# Fitting a nanobody to a loop surface of thioredoxin

How does a binder grip a surface made mostly of loops, where exposed nonpolar side chains lie beside backbone groups and an acidic side chain? It has to cover the greasy parts while replacing the hydrogen bonds that polar groups lose when water is pushed out. That was the problem posed by this site on thioredoxin from an unclassified Streptomyces. All structures and binding effects here were computed rather than measured, and may be mistaken.

Target sequence: MALLTVTDVSFDTEVLHASGPVALLFWAEWAGAAKLVRAHLETVSDEYADRLTPAVLDIDQNPGTLPRYEETAIPVLMFFRDGAVAGKRVGAQSEGQIREFLDSLL

Starting nanobody: EVQLVESGGGLVQAGGSLRLSCAASGSTGRVIIRRWYRQAPGKQRELVASIDSDGDTEYVDSVKGRFTISRDNAENTLYLQMNSLKPEDTAVYYCWDARLAVNYLFYWGQGTQVTVSS

Predicted structure:
Amino acid sequence: MALLTVTDVSFDTEVLHASGPVALLFWAEWAGAAKLVRAHLETVSDEYADRLTPAVLDIDQNPGTLPRYEETAIPVLMFFRDGAVAGKRVGAQSEGQIREFLDSLL
Amino acid sequence: EVQLVESGGGLVQAGGSLRLSCAASGSTGRVIIRRWYRQAPGKQRELVASIDSDGDTEYVDSVKGRFTISRDNAENTLYLQMNSLKPEDTAVYYCWDARLAVNYLFYWGQGTQVTVSS
């Protein structure tokens, strides 16, 4: 399933003011583990299509969002609910770990 | 822990030049990419220039031919030579670098103000 592309400009509307939960991956092309987590998120997201919005934000083109959350590492998968971070996972994640993360928060 | 400290900003007349420096302290991880970003009042932070571990450079179109990114690996310092400055270049300039350790890490400097008067 295609992931929603979030930008610094769209973040407040598409993530903070979204009507349902958003699972947002912060990633970059130069980070191999982040590209792998992006592929894993794409793979598992079909299972969650009616319960959350899976999304990505490229920190190279959108450098202003992740610093608001004081993160200095990628990949970071954040689960947003009602305008707040309900959980996050830093670093490489398997498909199973992504499922466990999402299931624990839904 | 890595700390990035920018210097060399200030007030300059249009057409003038400045050289920004960014000293990095700490040795966590292997440096992959070093960059300069800038943010003008009321605007989003934007990439200005990038240099990777191979020395390959990249620039936003509005600064090509005027700005040059360079590095001194022995001094752990990143530079931005800014020539032919325009009022549109007025912004806070931020040093940034990315490293590979257990995770991919990135660090921001605190920024240095560049003001270009006409």

Numbering runs sequentially along each chain and follows no antibody scheme. Each mutant was made from the working design, meaning the best one up to that point. Residues belong to the nanobody unless marked as the target's.

## CDR3 and the target's Thr72–Ile74 loop

V31I/F106R was a poorer predicted binder than the starting design. Phe106 in CDR3 had rested against target Ile59, Leu66, Thr72 and Ala73, pairing its backbone with that of Thr72. Arginine kept the pairing, traded target Ala73 for Trp30 and Ile74, and added hydrogen bonds to the target backbone at Glu71 and Thr72. Those bonds may not have repaid the cost of putting a charge among nonpolar groups. Position 31 in CDR1 had no stable contact with either side chain.

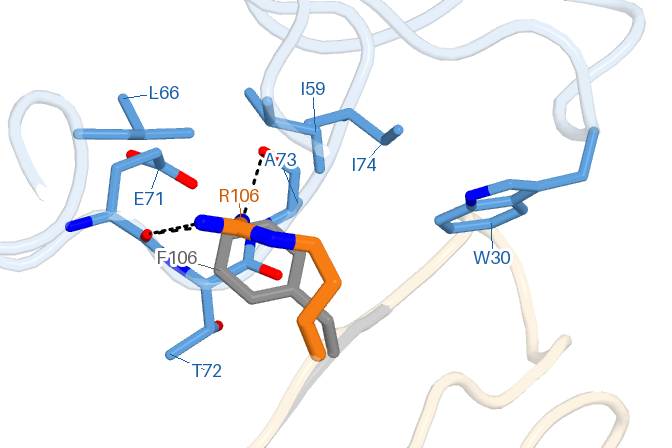
F106R, with the old side chain gray, the new one orange and target residues, including Trp30, Ile59 and Thr72, blue. Here and below, any dashes link polar atoms that lie close in one sampled model; the text goes by what most predictions agree on, which may be fewer bonds.

R35K/N103S/Y104D gave a much poorer predicted binder, with no reliable placement on the target. Arg35 in CDR1 had formed a salt bridge with target Asp60, while Asn103 in CDR3 had only grazed the surface. Tyr104 had covered target Trp30, Ala31, Ala33 and Ile74 and hydrogen-bonded to the backbones of Gly32 and Ile74. Aspartate seems ill suited to replace that ring, and lysine, though still positive, lacks arginine's reach.

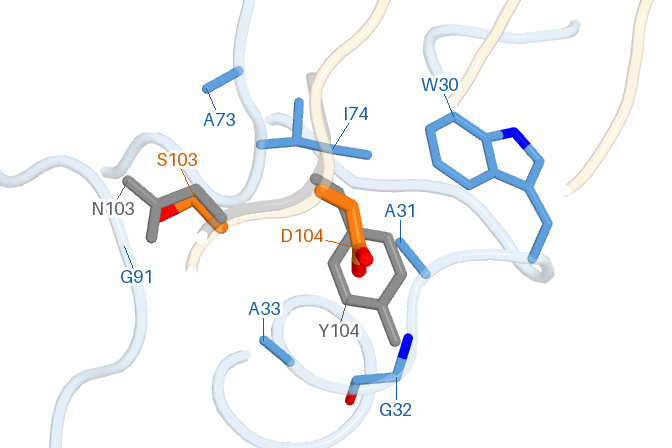
Y104D and N103S near target Trp30, Ala31, Ala73 and Ile74.

Y104Q/F106Y also made a poorer predicted binder. Both backbone pairings survived, but Gln104 lost the packing against target Ala33 and Ile74 and the hydrogen bond to Gly32. Tyr106 gained a bond to the backbone of target Glu71 and let go of Ala73. Either the reduced packing or the added polarity could have been responsible.

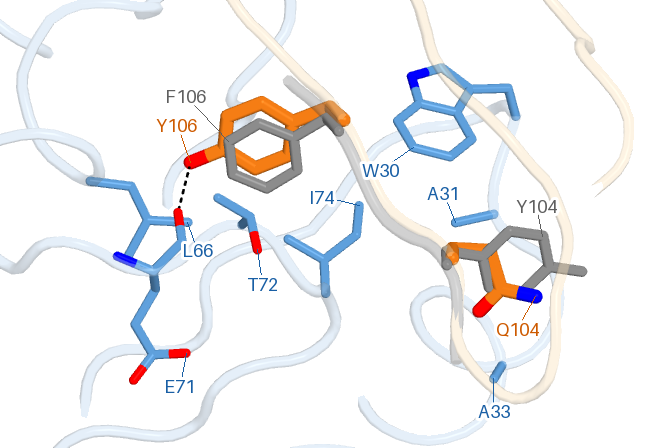
Y104Q and F106Y with target Trp30, Glu71, Thr72 and Ile74.

With G29F/I32L/R34M/F106R, the nanobody became a much poorer predicted binder and had no convincing pose. None of the three original CDR1 residues had held a steady contact. Arg106 had still allowed a pose earlier, so the CDR1 mutations probably added to the damage, perhaps by altering the loop's shape.

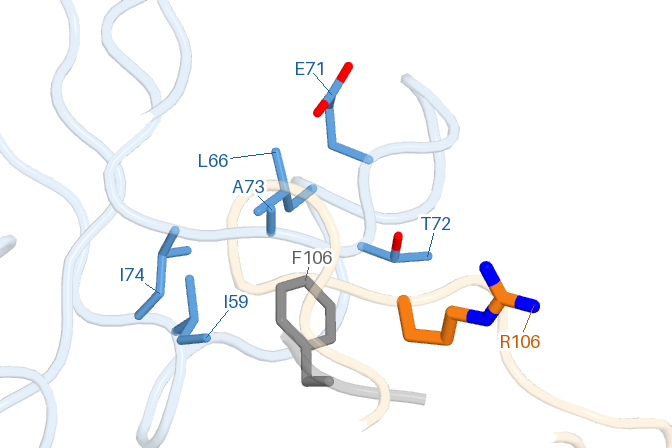
F106R, laid onto the earlier design's pose, beside target Ile59, Leu66 and Thr72.

R34L/F106V was a much better predicted binder and became the working design. Val106 kept the backbone bond to target Thr72 and leaned on Trp30, giving up the ring's packing against Ile59, Leu66, Thr72 and Ala73. Position 34 had no lasting contact before or after. The contacts do not readily explain so large a gain. A smaller residue at 106 may have eased the fit, or removing a charge at 34 may have helped indirectly, but the two were not separated.

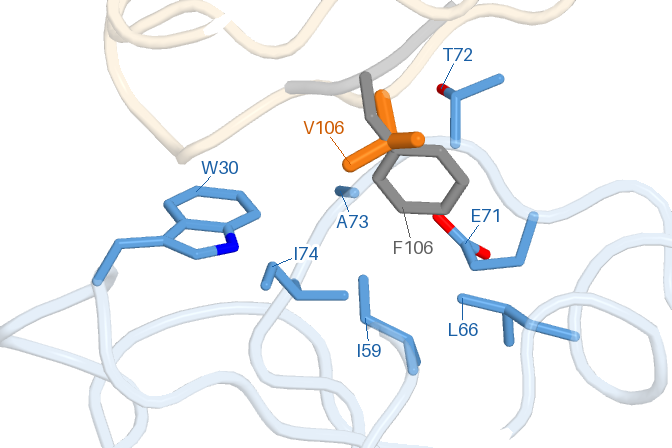
F106V among target Trp30, Ile59, Leu66 and Thr72.

N103D/Y107K produced a much poorer predicted binder than this new working design. Asp103 skimmed target Ala73, Ile74, Val90 and Gly91, as asparagine had, and also Ala92. Tyr107 in CDR3 had lain against target Thr72, which lysine hardly reached, while Val106 picked up target Ile59. The lost ring and the carboxylate near a nonpolar patch are both plausible causes.

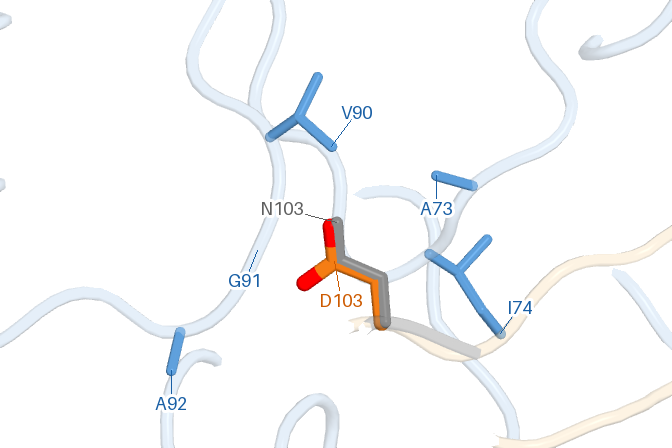
N103D beside target Ala73, Ile74, Val90, Gly91 and Ala92.

## Around target Trp30, Ile59 and Asp60

R35H/W96H came out as a much poorer predicted binder, and its position on the target was uncertain. Arg35 had supplied the salt bridge to target Asp60, and Trp96 in CDR3 had pressed against target Trp30. Histidine is shorter than arginine and mostly neutral, and it offers less nonpolar surface than tryptophan, so it probably filled neither role.

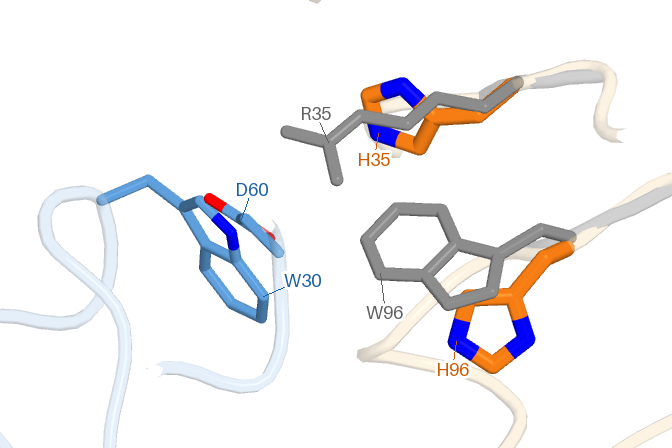
R35H and W96H, laid onto the earlier design's pose, with target Trp30 and Asp60.

V31I/E58T/V106L yielded a better predicted binder, and all three mutations were carried forward. Leu106 retained valine's contact with target Trp30 and its backbone bond, and added packing against target Ile59 and Thr72. Elsewhere, Ile32 met target Trp30, framework Tyr37 bonded to the backbone of target Asp60, and framework Gln44 touched target Val9. Positions 31 and 58 (in CDR2) stayed out of steady contact. Leucine's extra reach is therefore an attractive explanation, although it was not tested alone.

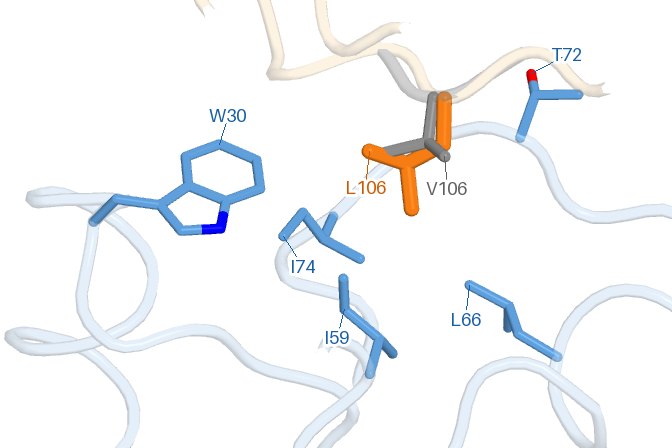
V106L with target Trp30, Ile59, Leu66, Thr72 and Ile74.

N103L/L105Y/L106G left a much poorer predicted binder that could not be placed with confidence. Asn103 had made only light contact, but Leu105 had sat against target Ala73, and Leu106 against Trp30, Ile59 and Thr72. Glycine removed that last side chain and may have loosened the paired backbone, while tyrosine at 105 could have been too bulky.

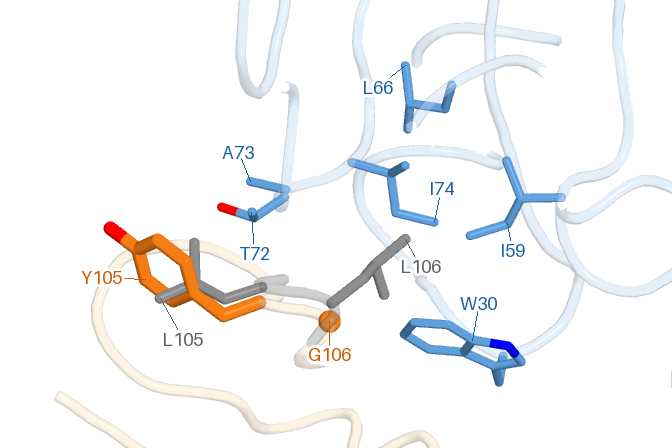
L106G and L105Y near target Trp30, Ile59, Thr72 and Ala73.

I33Y/A98E/N103M/Y104R was likewise a much poorer predicted binder without a dependable pose. Ile33 in CDR1 and Ala98 and Tyr104 in CDR3 had all helped enclose target Trp30. Adding a bulky ring and two charges plausibly disrupted that nonpolar enclosure, though the share of each mutation, including the one at 103, is unknown.

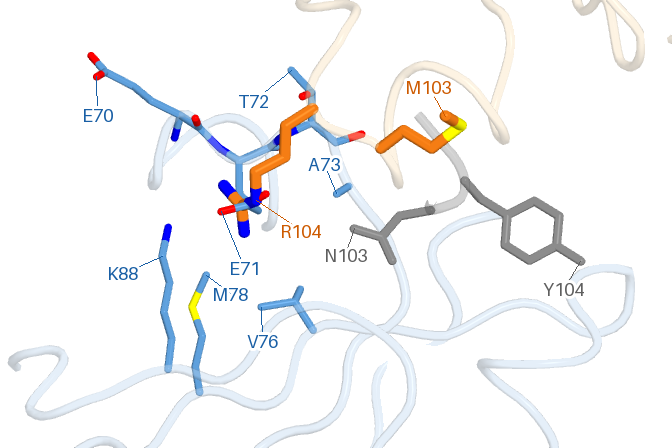
Y104R and N103M, laid onto the earlier design's pose, near target Glu70, Glu71, Val76 and Met78.

For I32G/N103T/L106F, the result was a much poorer predicted binder with no well-defined complex. Ile32 and Leu106 had both touched target Trp30, whereas Asn103 was peripheral. Phenylalanine at 106 had permitted a pose in the starting design, so its return seems an incomplete explanation. Glycine at 32 may have cost both packing and loop rigidity.

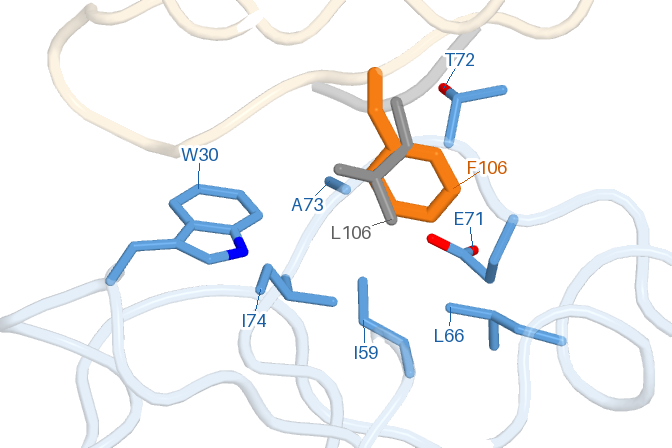
L106F among target Trp30, Ile59, Leu66 and Thr72.

R35G/N103D/Y104K/L106E made a much poorer predicted binder, again lacking a credible pose. It removed the salt bridge partner of target Asp60 and placed charges where Tyr104 and Leu106 had covered target Trp30 and its neighbours. Charged groups are costly to strip of water, which probably counted against them here.

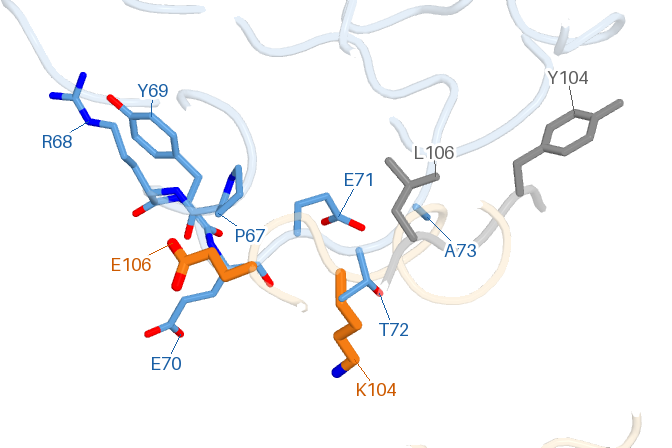
Y104K and L106E, laid onto the earlier design's pose, beside target Pro67 through Ala73.

I32Y/I33M/A98P proved a much poorer predicted binder, and no trustworthy pose emerged. All three original residues had contacted target Trp30. The replacements were uncharged and largely nonpolar, which suggests that shape mattered around this ring as well as greasiness. Proline may also have distorted the CDR3 backbone.

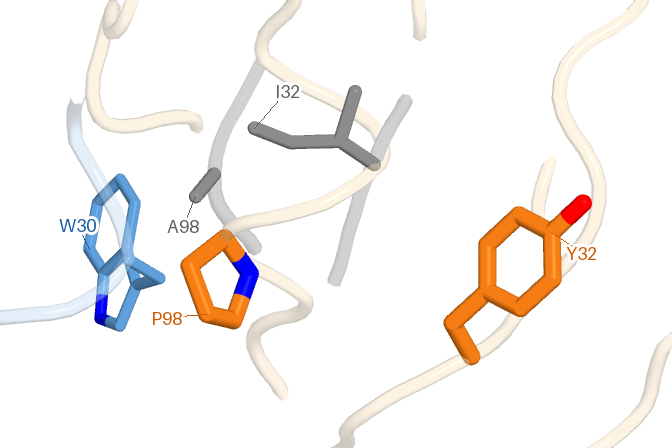
A98P and I32Y around target Trp30.

## The outer parts of the CDR loops

D56E/V102A was neither a better nor a poorer predicted binder to any clear degree, so the working design stayed as it was. Position 56 in CDR2 and position 102 in CDR3 made no persistent target contact before or after, consistent with the small effect of these mild substitutions.

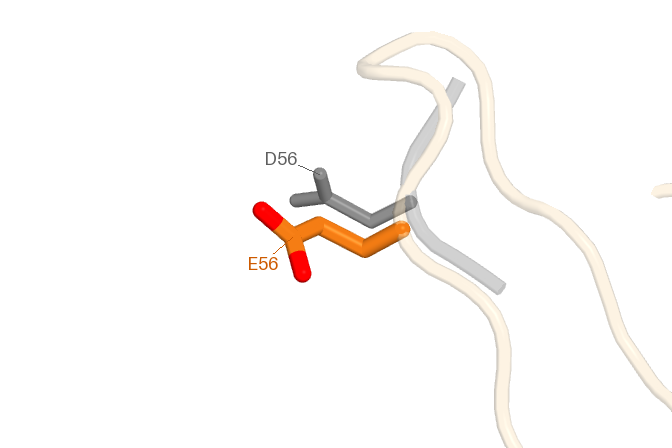
D56E, with no target residue close enough to be drawn.

G29L/D56E/A101G/V102A gave a better predicted binder and was adopted as the working design. None of the four positions held a steady contact in either form, so contacts do not account for the gain. Since D56E/V102A had changed little, G29L, A101G or their combination with that pair probably mattered, perhaps through the conformation of CDR1 or CDR3.

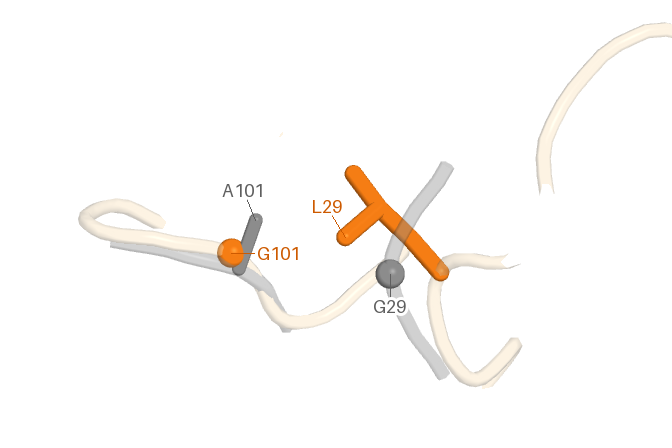
G29L and A101G, with no target residue near enough to appear.

## Where CDR1 and CDR3 meet the target

R35N/N103D/Y104I/L106S was a much poorer predicted binder than the updated working design, with no reliable binding geometry. Arg35 had both packed against and paired with target Asp60, and Leu106 had by now reached target Ile74 as well as Trp30, Ile59 and Thr72. Asparagine offered no charge, serine little nonpolar surface, and isoleucine neither the ring nor the hydroxyl of Tyr104. Several supports probably weakened together.

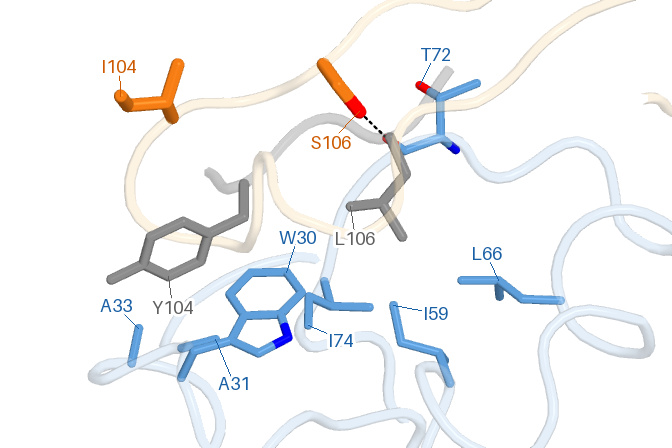
Y104I and L106S with target Trp30, Ala31, Ile59 and Ile74.

I33D/W96Y/L105R/L106I also led to a much poorer predicted binder whose pose remained unsettled. Ile33 and Trp96 had flanked target Trp30, and Leu105 had covered target Ala73. The new charges at 33 and 105 are natural suspects, but the smaller ring at 96 and the altered branching at 106 cannot be cleared.

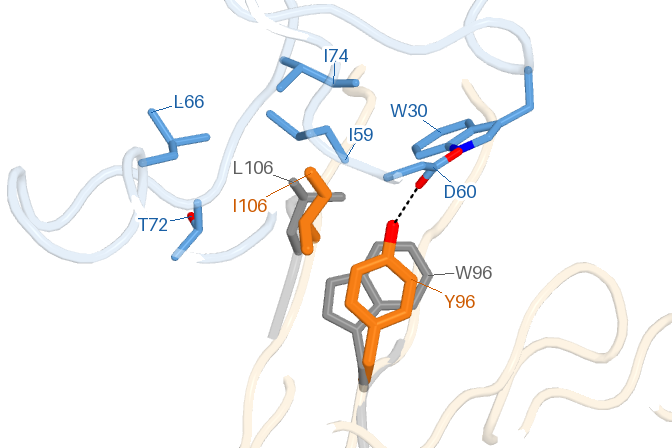
L106I and W96Y near target Trp30, Ile59, Asp60 and Thr72.

With I33V/L34Q/A102V/N103V, the design was a poorer predicted binder. Val33 still touched target Trp30, and positions 34 and 102 remained without stable contacts. Val103 settled against target Ala73, which asparagine had only brushed, and Tyr104 gained packing and a hydrogen bond to the backbone at target Ala33. However, Leu105 lost target Ala73 and Leu106 lost target Ile59, so a closer fit in one part of CDR3 may have come at the expense of another.

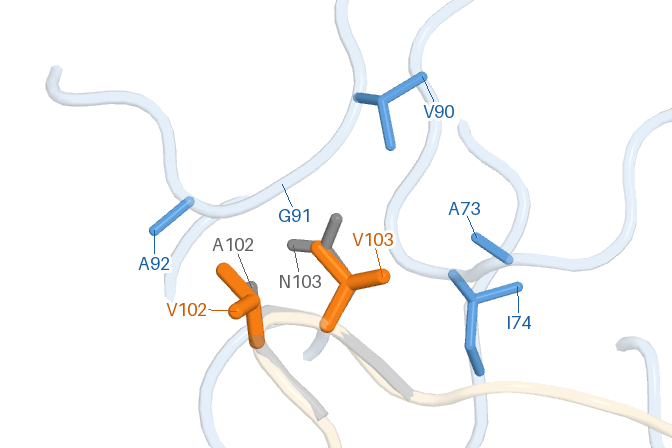
N103V and A102V beside target Ala73, Ile74 and Val90 through Ala92.

R35M/L105I resulted in a much poorer predicted binder with no secure placement. Methionine kept much of arginine's length but could not form its salt bridge with target Asp60. That loss seems the likelier cause, although isoleucine at 105 may also have fitted target Ala73 less well than leucine.

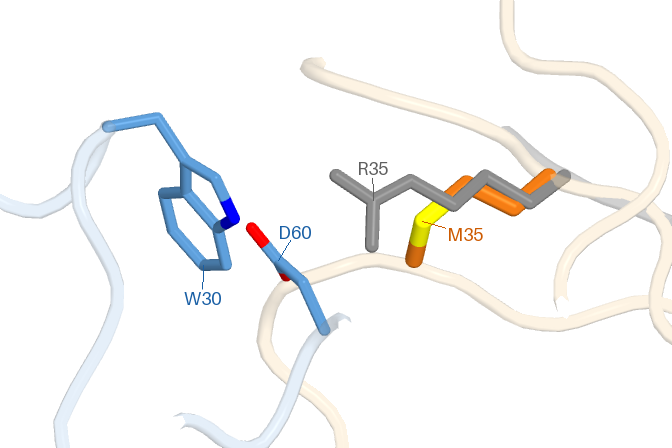
R35M, laid onto the earlier design's pose, with target Trp30 and Asp60.

## The interface as a whole

The best design overall carried G29L/V31I/R34L/D56E/E58T/A101G/V102A/F106L. It was a much better predicted binder than the starting nanobody, and its interface was modelled with confidence.

Final sequence: EVQLVESGGGLVQAGGSLRLSCAASGSTLRIIILRWYRQAPGKQRELVASIDSDGETTYVDSVKGRFTISRDNAENTLYLQMNSLKPEDTAVYYCWDARLGANYLLYWGQGTQVTVSS

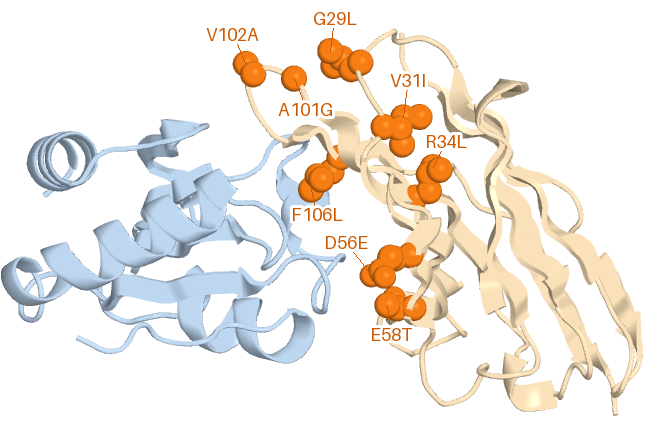
The whole final complex, with the target pale blue, the nanobody pale orange and the side chains that differ from the start as orange spheres.

The predictions favor a close-fitting nonpolar enclosure for target Trp30, built from Ile32, Ile33, Trp96, Ala98, Tyr104 and Leu106. They also favor a CDR3 backbone that pairs with target Ile74 and Thr72 through positions 104 and 106. Tyrosine appears to suit 104, a medium aliphatic residue such as leucine suits 106, and Leu105 between them covers target Ala73. Arginine is preferred at 35, opposite target Asp60: every mutant that replaced it, even with lysine, was a much poorer predicted binder. Framework Tyr37, Arg45 and Trp108 on target Pro63, and Gln44 on target Val9, complete the interface but were never varied.

The predictions argue against new charges on the nonpolar contact face, against cutting its side chains down to glycine or serine, and against crowding target Trp30. Positions without steady contacts left more room for change, though not unlimited room. Because every mutant combined several mutations, these preferences are inferences from the overall pattern.